# Fitting a nanobody to a hemerythrin-like protein

A phenylalanine near the end of the target chain offered a broad, nonpolar ring for a binder to gather around, in a largely helical site that mixed hydrophobic and charged side chains. The target was a hemerythrin-like domain-containing protein from Fibrobacter sp., and the binder was a nanobody, numbered sequentially along its chain. All structures and outcomes here came from computation, and none was measured.

Target sequence: MDDVAHYQLGIDEMDVQHQYLFKLFDSLERGTTVSNSTAMKNVLAEIERFLNFHLHAEEYLMRIYEFPGFAVHQSDHENAVTKFLQFLDDFDAGRLNPAALRIFLTGWLMEHSRQSDSLYAVYIKKKREEVFNSAVS

Starting nanobody: EVQLVESGGGLVQAGESLRLSCAASGSLFGIIFEGWYRQPPGKQREGVAAIFPFDYLHYAESVKGRFAISKANAKNTVYLQMNSLRPEDTAVYYCKVLTPSGAYWGQGTQVTVSS

Predicted starting complex, target first:
């Protein structure tokens, strides 16, 4: 069952990374069970590592092309990371709700991609054409 | 100081292939793209192909399907494979690297395609 609609940016590397993140988020339990298991710890660690990798890759791409909306976009990333860290605090305290975390991560990534990532994607695609065609001097 | 050096040009018959290489010396940071340009006789320099970050490849319509750009990061070298060459592909071919600090150009290599 994989009928989750994912917005595609048209930036192949970022689209592939988004697909992996959605699959990783789907591995979280859907129930409200509090867990301190080794399996849950490993999944959370992988989410932390790959989410940070992905957000930094987006920011790098935005900086190279000098996307004007970079600061606002980065702030949205920082807010999402802050909320994610609160869920990690809950895990450490034995109070993690895996379903709530899955809903937060999936919902955030869907809306962020559609509303925010789309802006840099449009800008970058246009910029590629501009710099390629302006190369005579 | 960065220097770009092209090689692999020459005289060939229509329908044949050539492979151009562009070796970079020195350190390049924040590369916006790496690419190939050409200047046909009596015409303005025009874009041929480029590699953008995360290996996005871009081609001029006139060479799509016949030319292929690639790179070997370990050798700091960019390649242009030119297949099914036509007399109108005759030009001096230049490699270019664009960075935030400016553009770097090679010296150019002549490609001549005779029928």

At the start, that ring, target Phe132, was surrounded by binder Tyr37, Ala50 and His58. In the binder's second binding loop, CDR2, Phe52 lay against target Tyr65, Arg128 and Val131, while Phe54 met target Glu13, Met14, Tyr60 and Leu61. Each variant added binder mutations to the current lead, initially this design.

## Variant 1

Tyr56→Pro in CDR2 and Leu98→Ala in CDR3 were predicted to destabilize the complex. Proline touched target Asp12 in place of Arg128, and alanine hardly reached target Val131. Both mutations removed side-chain surface, which probably outweighed a new backbone hydrogen bond from binder Ile32 to target Tyr65.

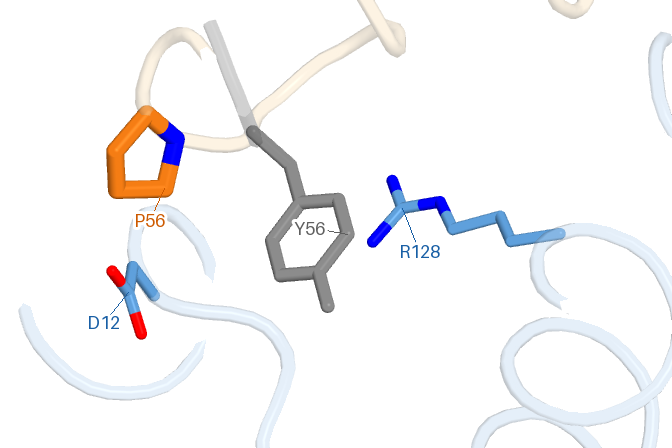
Tyr56→Pro beside target Asp12 and Arg128, with the old side chain gray, the new one orange and target residues blue. In every panel, a dashed line is a polar contact in that particular model; the text goes by what most predictions agree on, which may be fewer bonds.

## Variant 2

With Phe54→Trp and His58→Tyr in CDR2, the design came out far behind in the prediction. It could not be placed reliably on the target, so its contacts were unknown. The larger rings may have crowded the patch around target Leu61 or the space beside Phe132.

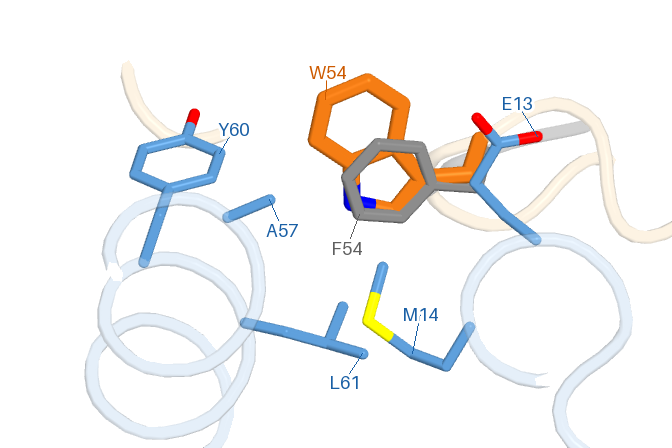
Phe54→Trp with target Glu13, Met14, Ala57, Tyr60 and Leu61.

## Variant 3

Phe33→Trp in CDR1 and Ala50→Val in CDR2 left predicted affinity about the same. Tryptophan kept target Val131 and added Tyr65, while valine stayed against Phe132. Binder Leu98 lost its contact with target Val131, perhaps offsetting the gain. Neither mutation was kept.

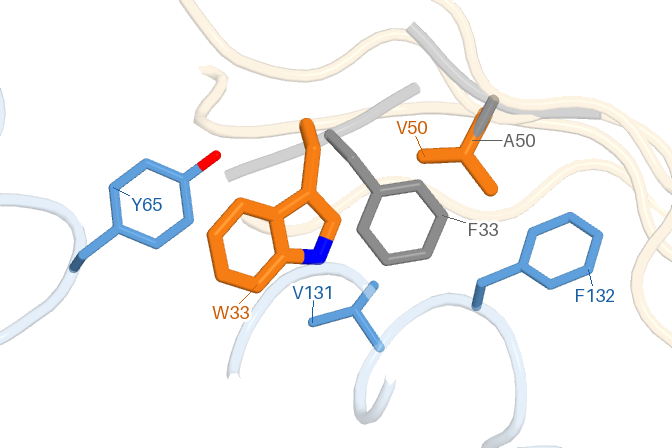
Phe33→Trp and Ala50→Val with target Tyr65, Val131 and Phe132.

## Variant 4

The CDR2 pair Ala50→Met and Phe52→Tyr was roughly level with the current lead by the score. Methionine still met target Phe132. Tyrosine gained a hydrogen bond to the backbone of target Arg128 but gave up Tyr65, which binder Phe33 picked up. The starting design remained the current lead.

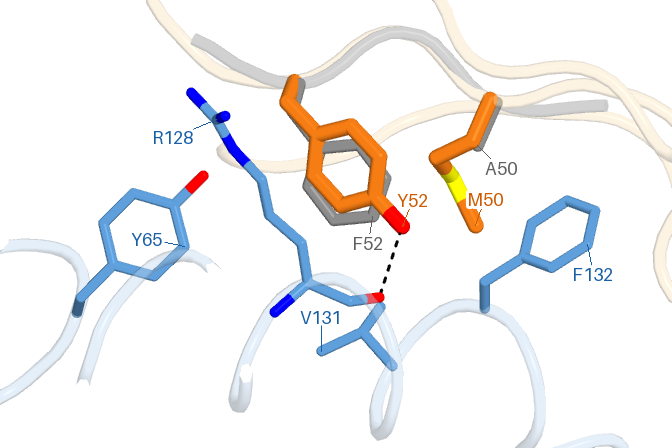
Phe52→Tyr and Ala50→Met with target Tyr65, Arg128, Val131 and Phe132.

## Variant 5

Ile31→Val in CDR1 and Pro100→Thr in CDR3 were expected to enhance affinity, and this variant became the current lead. Valine grazed target Ile64, as isoleucine had, and also Tyr60. Threonine brushed Ile64, whereas proline had lacked a steady partner. These faint contacts did not explain the gain, especially as binder Pro53 lost its own with Ile64.

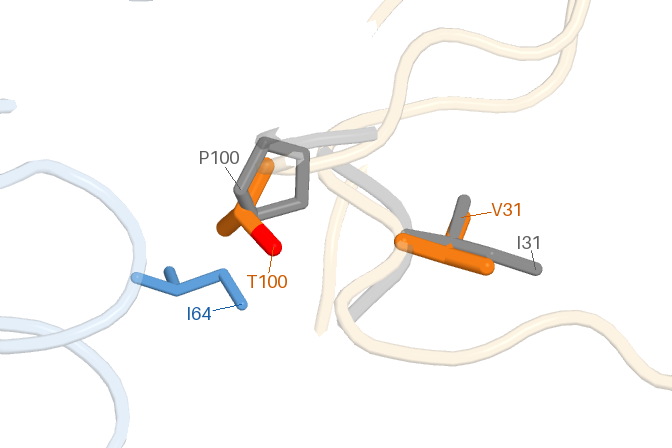
Ile31→Val and Pro100→Thr with target Ile64.

## Variant 6

Adding Gly30→Asp in CDR1 and His58→Met in CDR2 gave a design predicted to bind better, and both were carried forward. Glycine had only skimmed target Ile64. Aspartate rested against it and formed a salt bridge with the positively charged target Arg63. Methionine kept histidine's contact with target Phe132 and reached Arg128 and Glu129 too, plausibly because its flexible chain could lie along the helix. Binder Ile32 also gained contact with target Tyr65. Either mutation, or both, could have supplied the benefit.

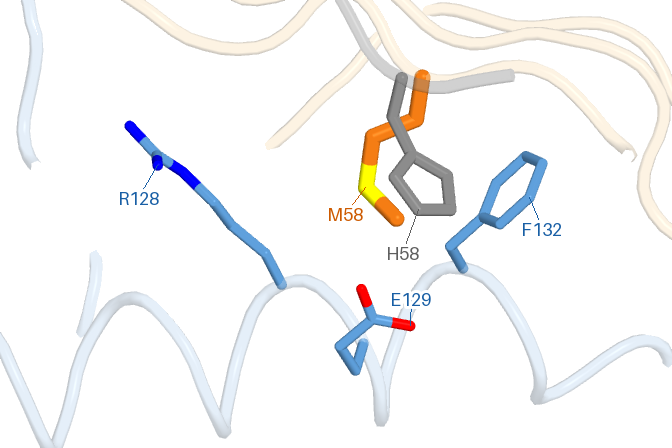
His58→Met with target Arg128, Glu129 and Phe132.

## Variant 7

The CDR1 combination Asp30→Ile and Phe33→Ile was inferior to the new lead by the score. The isoleucines preserved contact with target Ile64 and Val131, respectively, but the salt bridge to Arg63 disappeared. Losing that charge pair was a likely cost, although removing the aromatic ring may also have mattered.

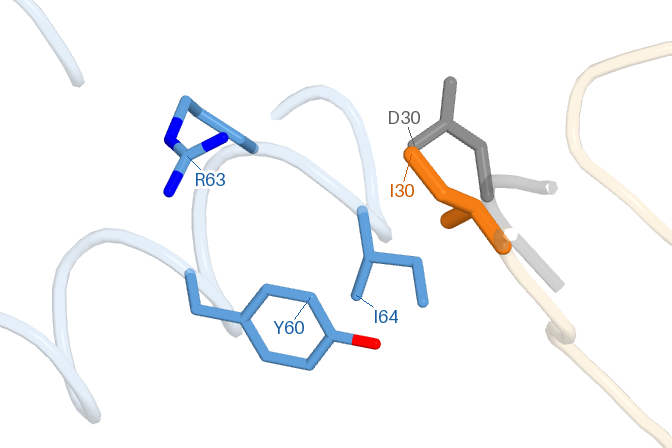
Asp30→Ile with target Tyr60, Arg63 and Ile64.

## Variant 8

Ala50→Glu in CDR2 and Thr100→Tyr in CDR3 were predicted to destabilize the complex severely. No trustworthy arrangement emerged. In the current lead, these small residues sat against target Phe132 and Ile64, so a charge beside the ring or extra bulk beside the isoleucine could have been responsible.

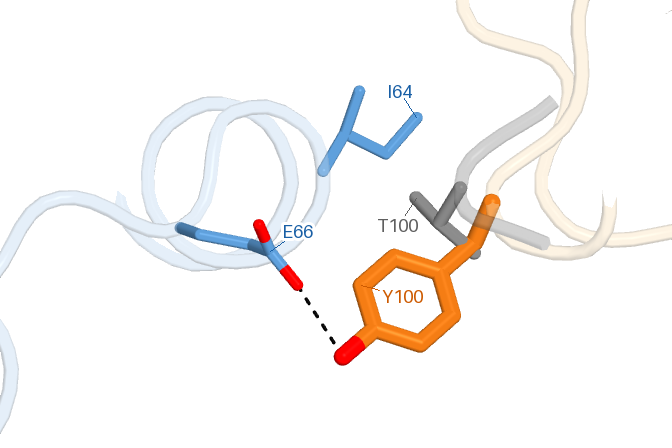
Thr100→Tyr with target Ile64 and Glu66.

## Variant 9

Phe52→Glu and Phe54→Lys in CDR2 were expected to reduce affinity greatly. Glutamate formed a salt bridge with target Arg128 and a hydrogen bond to Tyr65, but lost Val131 and sat near the similarly charged Glu13. Lysine retained only target Tyr60. The new polar bonds apparently could not replace the hydrophobic packing of the rings.

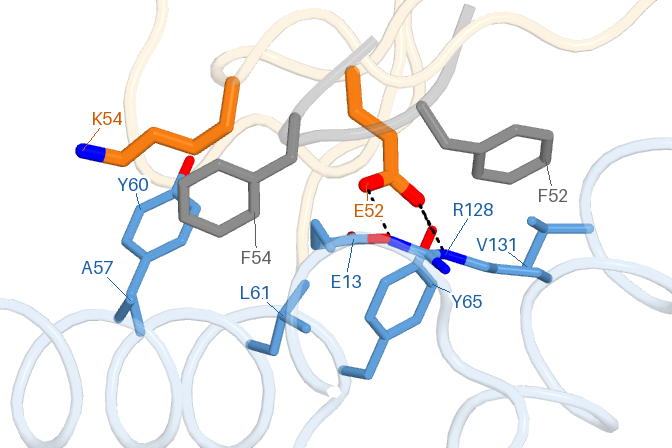
Phe52→Glu and Phe54→Lys with target Glu13, Tyr60, Leu61, Tyr65, Arg128 and Val131.

## Variant 10

A variant carrying Ala50→Phe and Tyr56→Gln in CDR2 was predicted to bind worse. Phenylalanine reached target Val131 as well as Phe132, and glutamine kept Arg128 while hydrogen bonding to Asp12. However, binder Tyr37 lost its hydrogen bond to the Phe132 backbone, and binder Phe52 left target Tyr65. The new contacts may have come at their neighbours' expense.

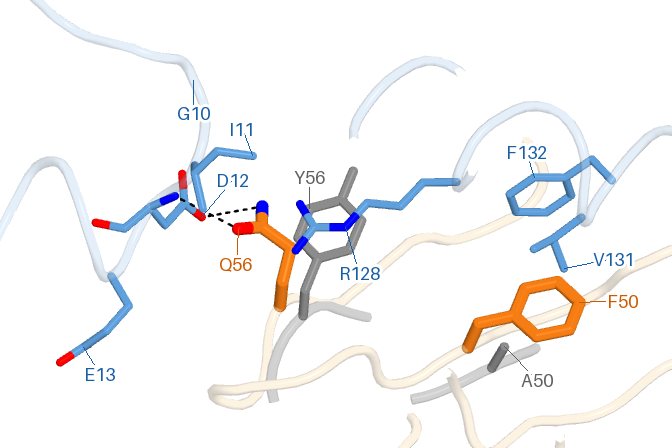
Tyr56→Gln and Ala50→Phe with target Asp12, Arg128, Val131 and Phe132.

## Variant 11

Ile32→Tyr in CDR1 with Thr100→Val in CDR3 came out behind in the prediction. Position 32 switched from target Tyr65 to Ile64, while position 100 and binder Asp30 both lost their packing against Ile64. The bulky tyrosine may have displaced them.

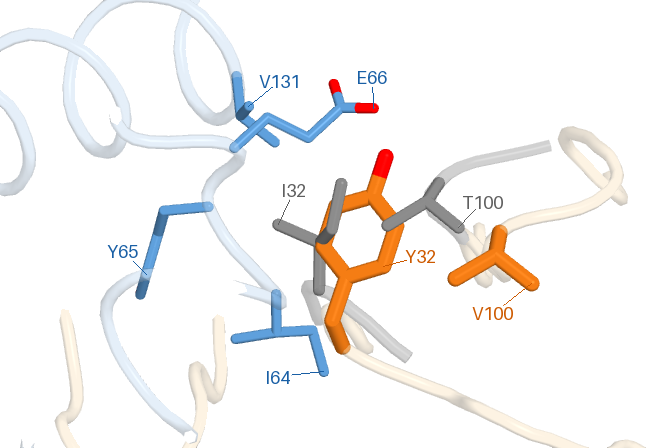
Ile32→Tyr and Thr100→Val with target Ile64, Tyr65, Glu66 and Val131.

## Variant 12

Met58→Glu in CDR2 and Thr100→Tyr in CDR3 made a design far inferior by the score. Glutamate kept target Phe132 but lost Arg128 and Glu129, perhaps repelled by the latter. Tyrosine traded target Ile64 for a hydrogen bond to Glu66. It had now appeared in two steep predicted declines, though never on its own.

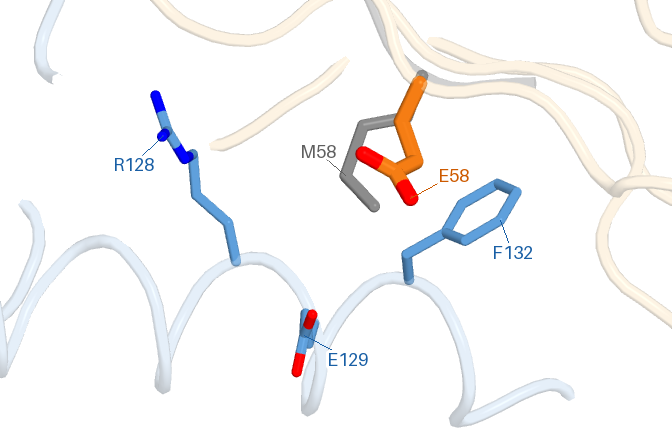
Met58→Glu with target Arg128, Glu129 and Phe132.

## Variant 13

Val31→Ser in CDR1 and Ala50→Asn in CDR2 were expected to reduce affinity. Serine lost valine's light touch on target Tyr60 and Ile64, and nearby binder Asp30 slipped off Ile64. Asparagine still met target Phe132, but its polar amide probably suited the ring less well than alanine's methyl group.

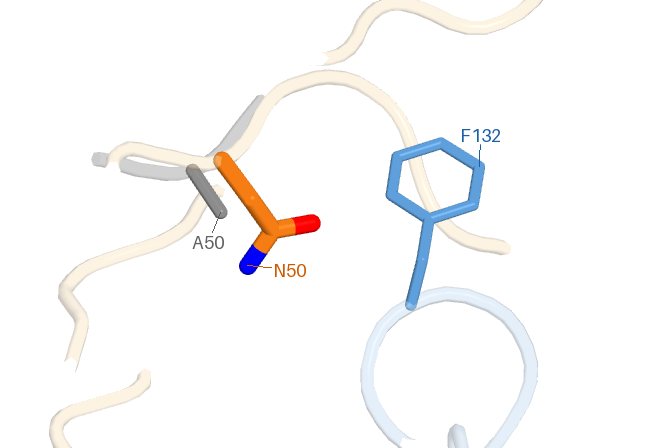
Ala50→Asn with target Phe132.

## Variant 14

After Phe52→Ile and Tyr56→Arg in CDR2, the nanobody was predicted to bind much worse. Its position on the target was too uncertain to assign contacts. Both original rings had leaned on target Arg128. Branched isoleucine may have fitted poorly there, and the new arginine risked charge repulsion.

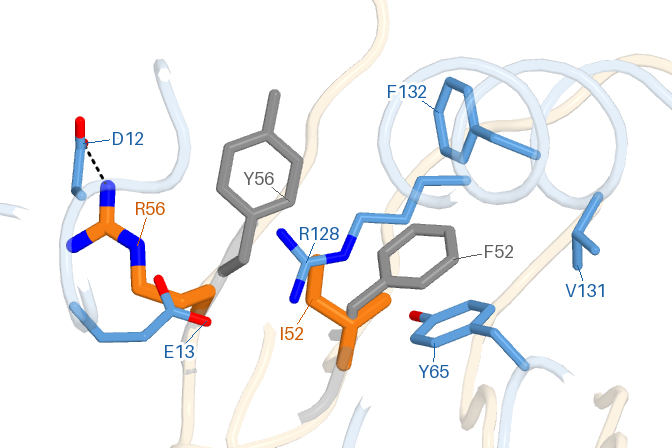
Phe52→Ile and Tyr56→Arg with target Asp12, Glu13, Tyr65, Arg128, Val131 and Phe132.

## Variant 15

Val31→Tyr in CDR1 together with Phe52→Thr in CDR2 fell far behind in the prediction. Again there was no dependable model of the complex. Threonine, short and branched near the backbone, perhaps could not span target Tyr65, Arg128 and Val131, though the added tyrosine could also have interfered.

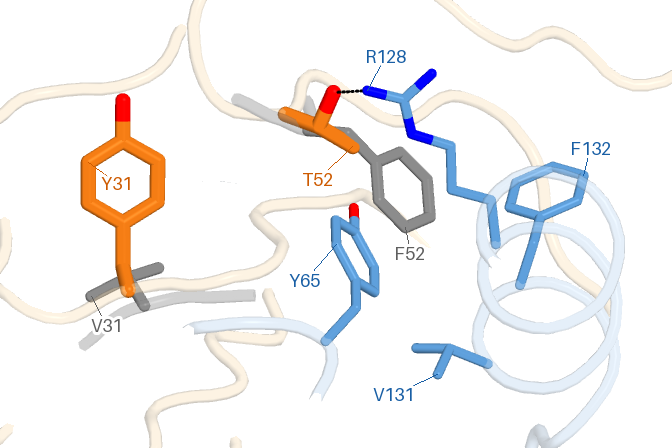
Phe52→Thr and Val31→Tyr with target Tyr65, Arg128, Val131 and Phe132.

## Variant 16

Ile32→Thr in CDR1 and Phe52→Met in CDR2 left predicted binding essentially unchanged and were not kept. Position 32 moved from target Tyr65 to Ile64. Methionine held target Arg128 and exchanged Tyr65 and Val131 for Phe132, suggesting that a long nonpolar chain could stand in for the ring.

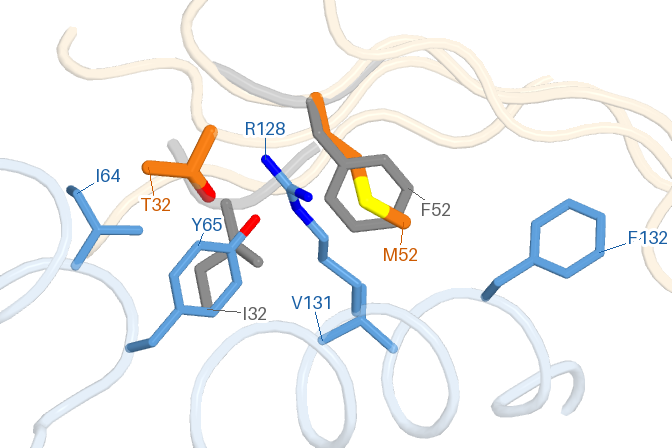
Phe52→Met and Ile32→Thr with target Ile64, Tyr65, Arg128, Val131 and Phe132.

## What the predictions favored

Variant 6 was the best design overall, carrying Gly30→Asp, Ile31→Val, His58→Met and Pro100→Thr. It was predicted to bind far better than the starting nanobody, with a confidently modelled interface.

Final nanobody: EVQLVESGGGLVQAGESLRLSCAASGSLFDVIFEGWYRQPPGKQREGVAAIFPFDYLMYAESVKGRFAISKANAKNTVYLQMNSLRPEDTAVYYCKVLTTSGAYWGQGTQVTVSS

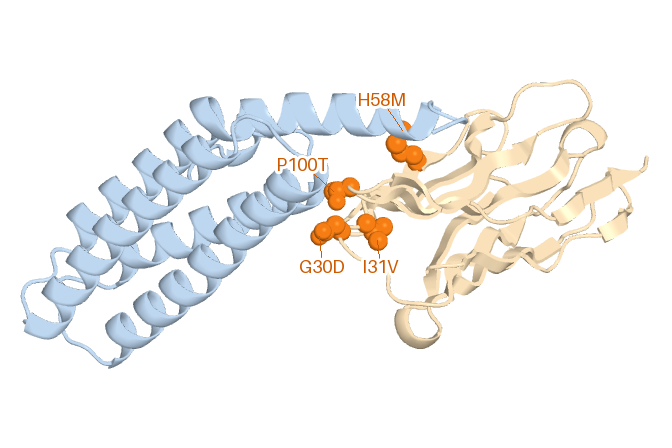
The final complex, with the target pale blue, the binder pale orange and side chains that differ from the start as orange spheres.

Because mutations came in pairs, preferences at single positions remained inferences. The predictions favored a hydrophobic CDR2, with Phe54 against target Met14, Tyr60 and Leu61, and Phe52 and Tyr56 on target Arg128. Tyrosine or methionine appeared acceptable at binder position 52. Around target Phe132, they favored binder Met58 and an alanine, valine or methionine at position 50, with framework Tyr37 hydrogen bonding to the target backbone. Near target Arg63 and Ile64, they favored an acidic residue at binder position 30, accompanied by the modestly sized Val31 and Thr100.

The predictions argued against charged or beta-branched residues at binder position 52, tryptophan or lysine at 54, polar or aromatic residues at 50, glutamate at 58 and tyrosine at 100. Overall, they favored adding polar contacts while leaving the hydrophobic packing intact.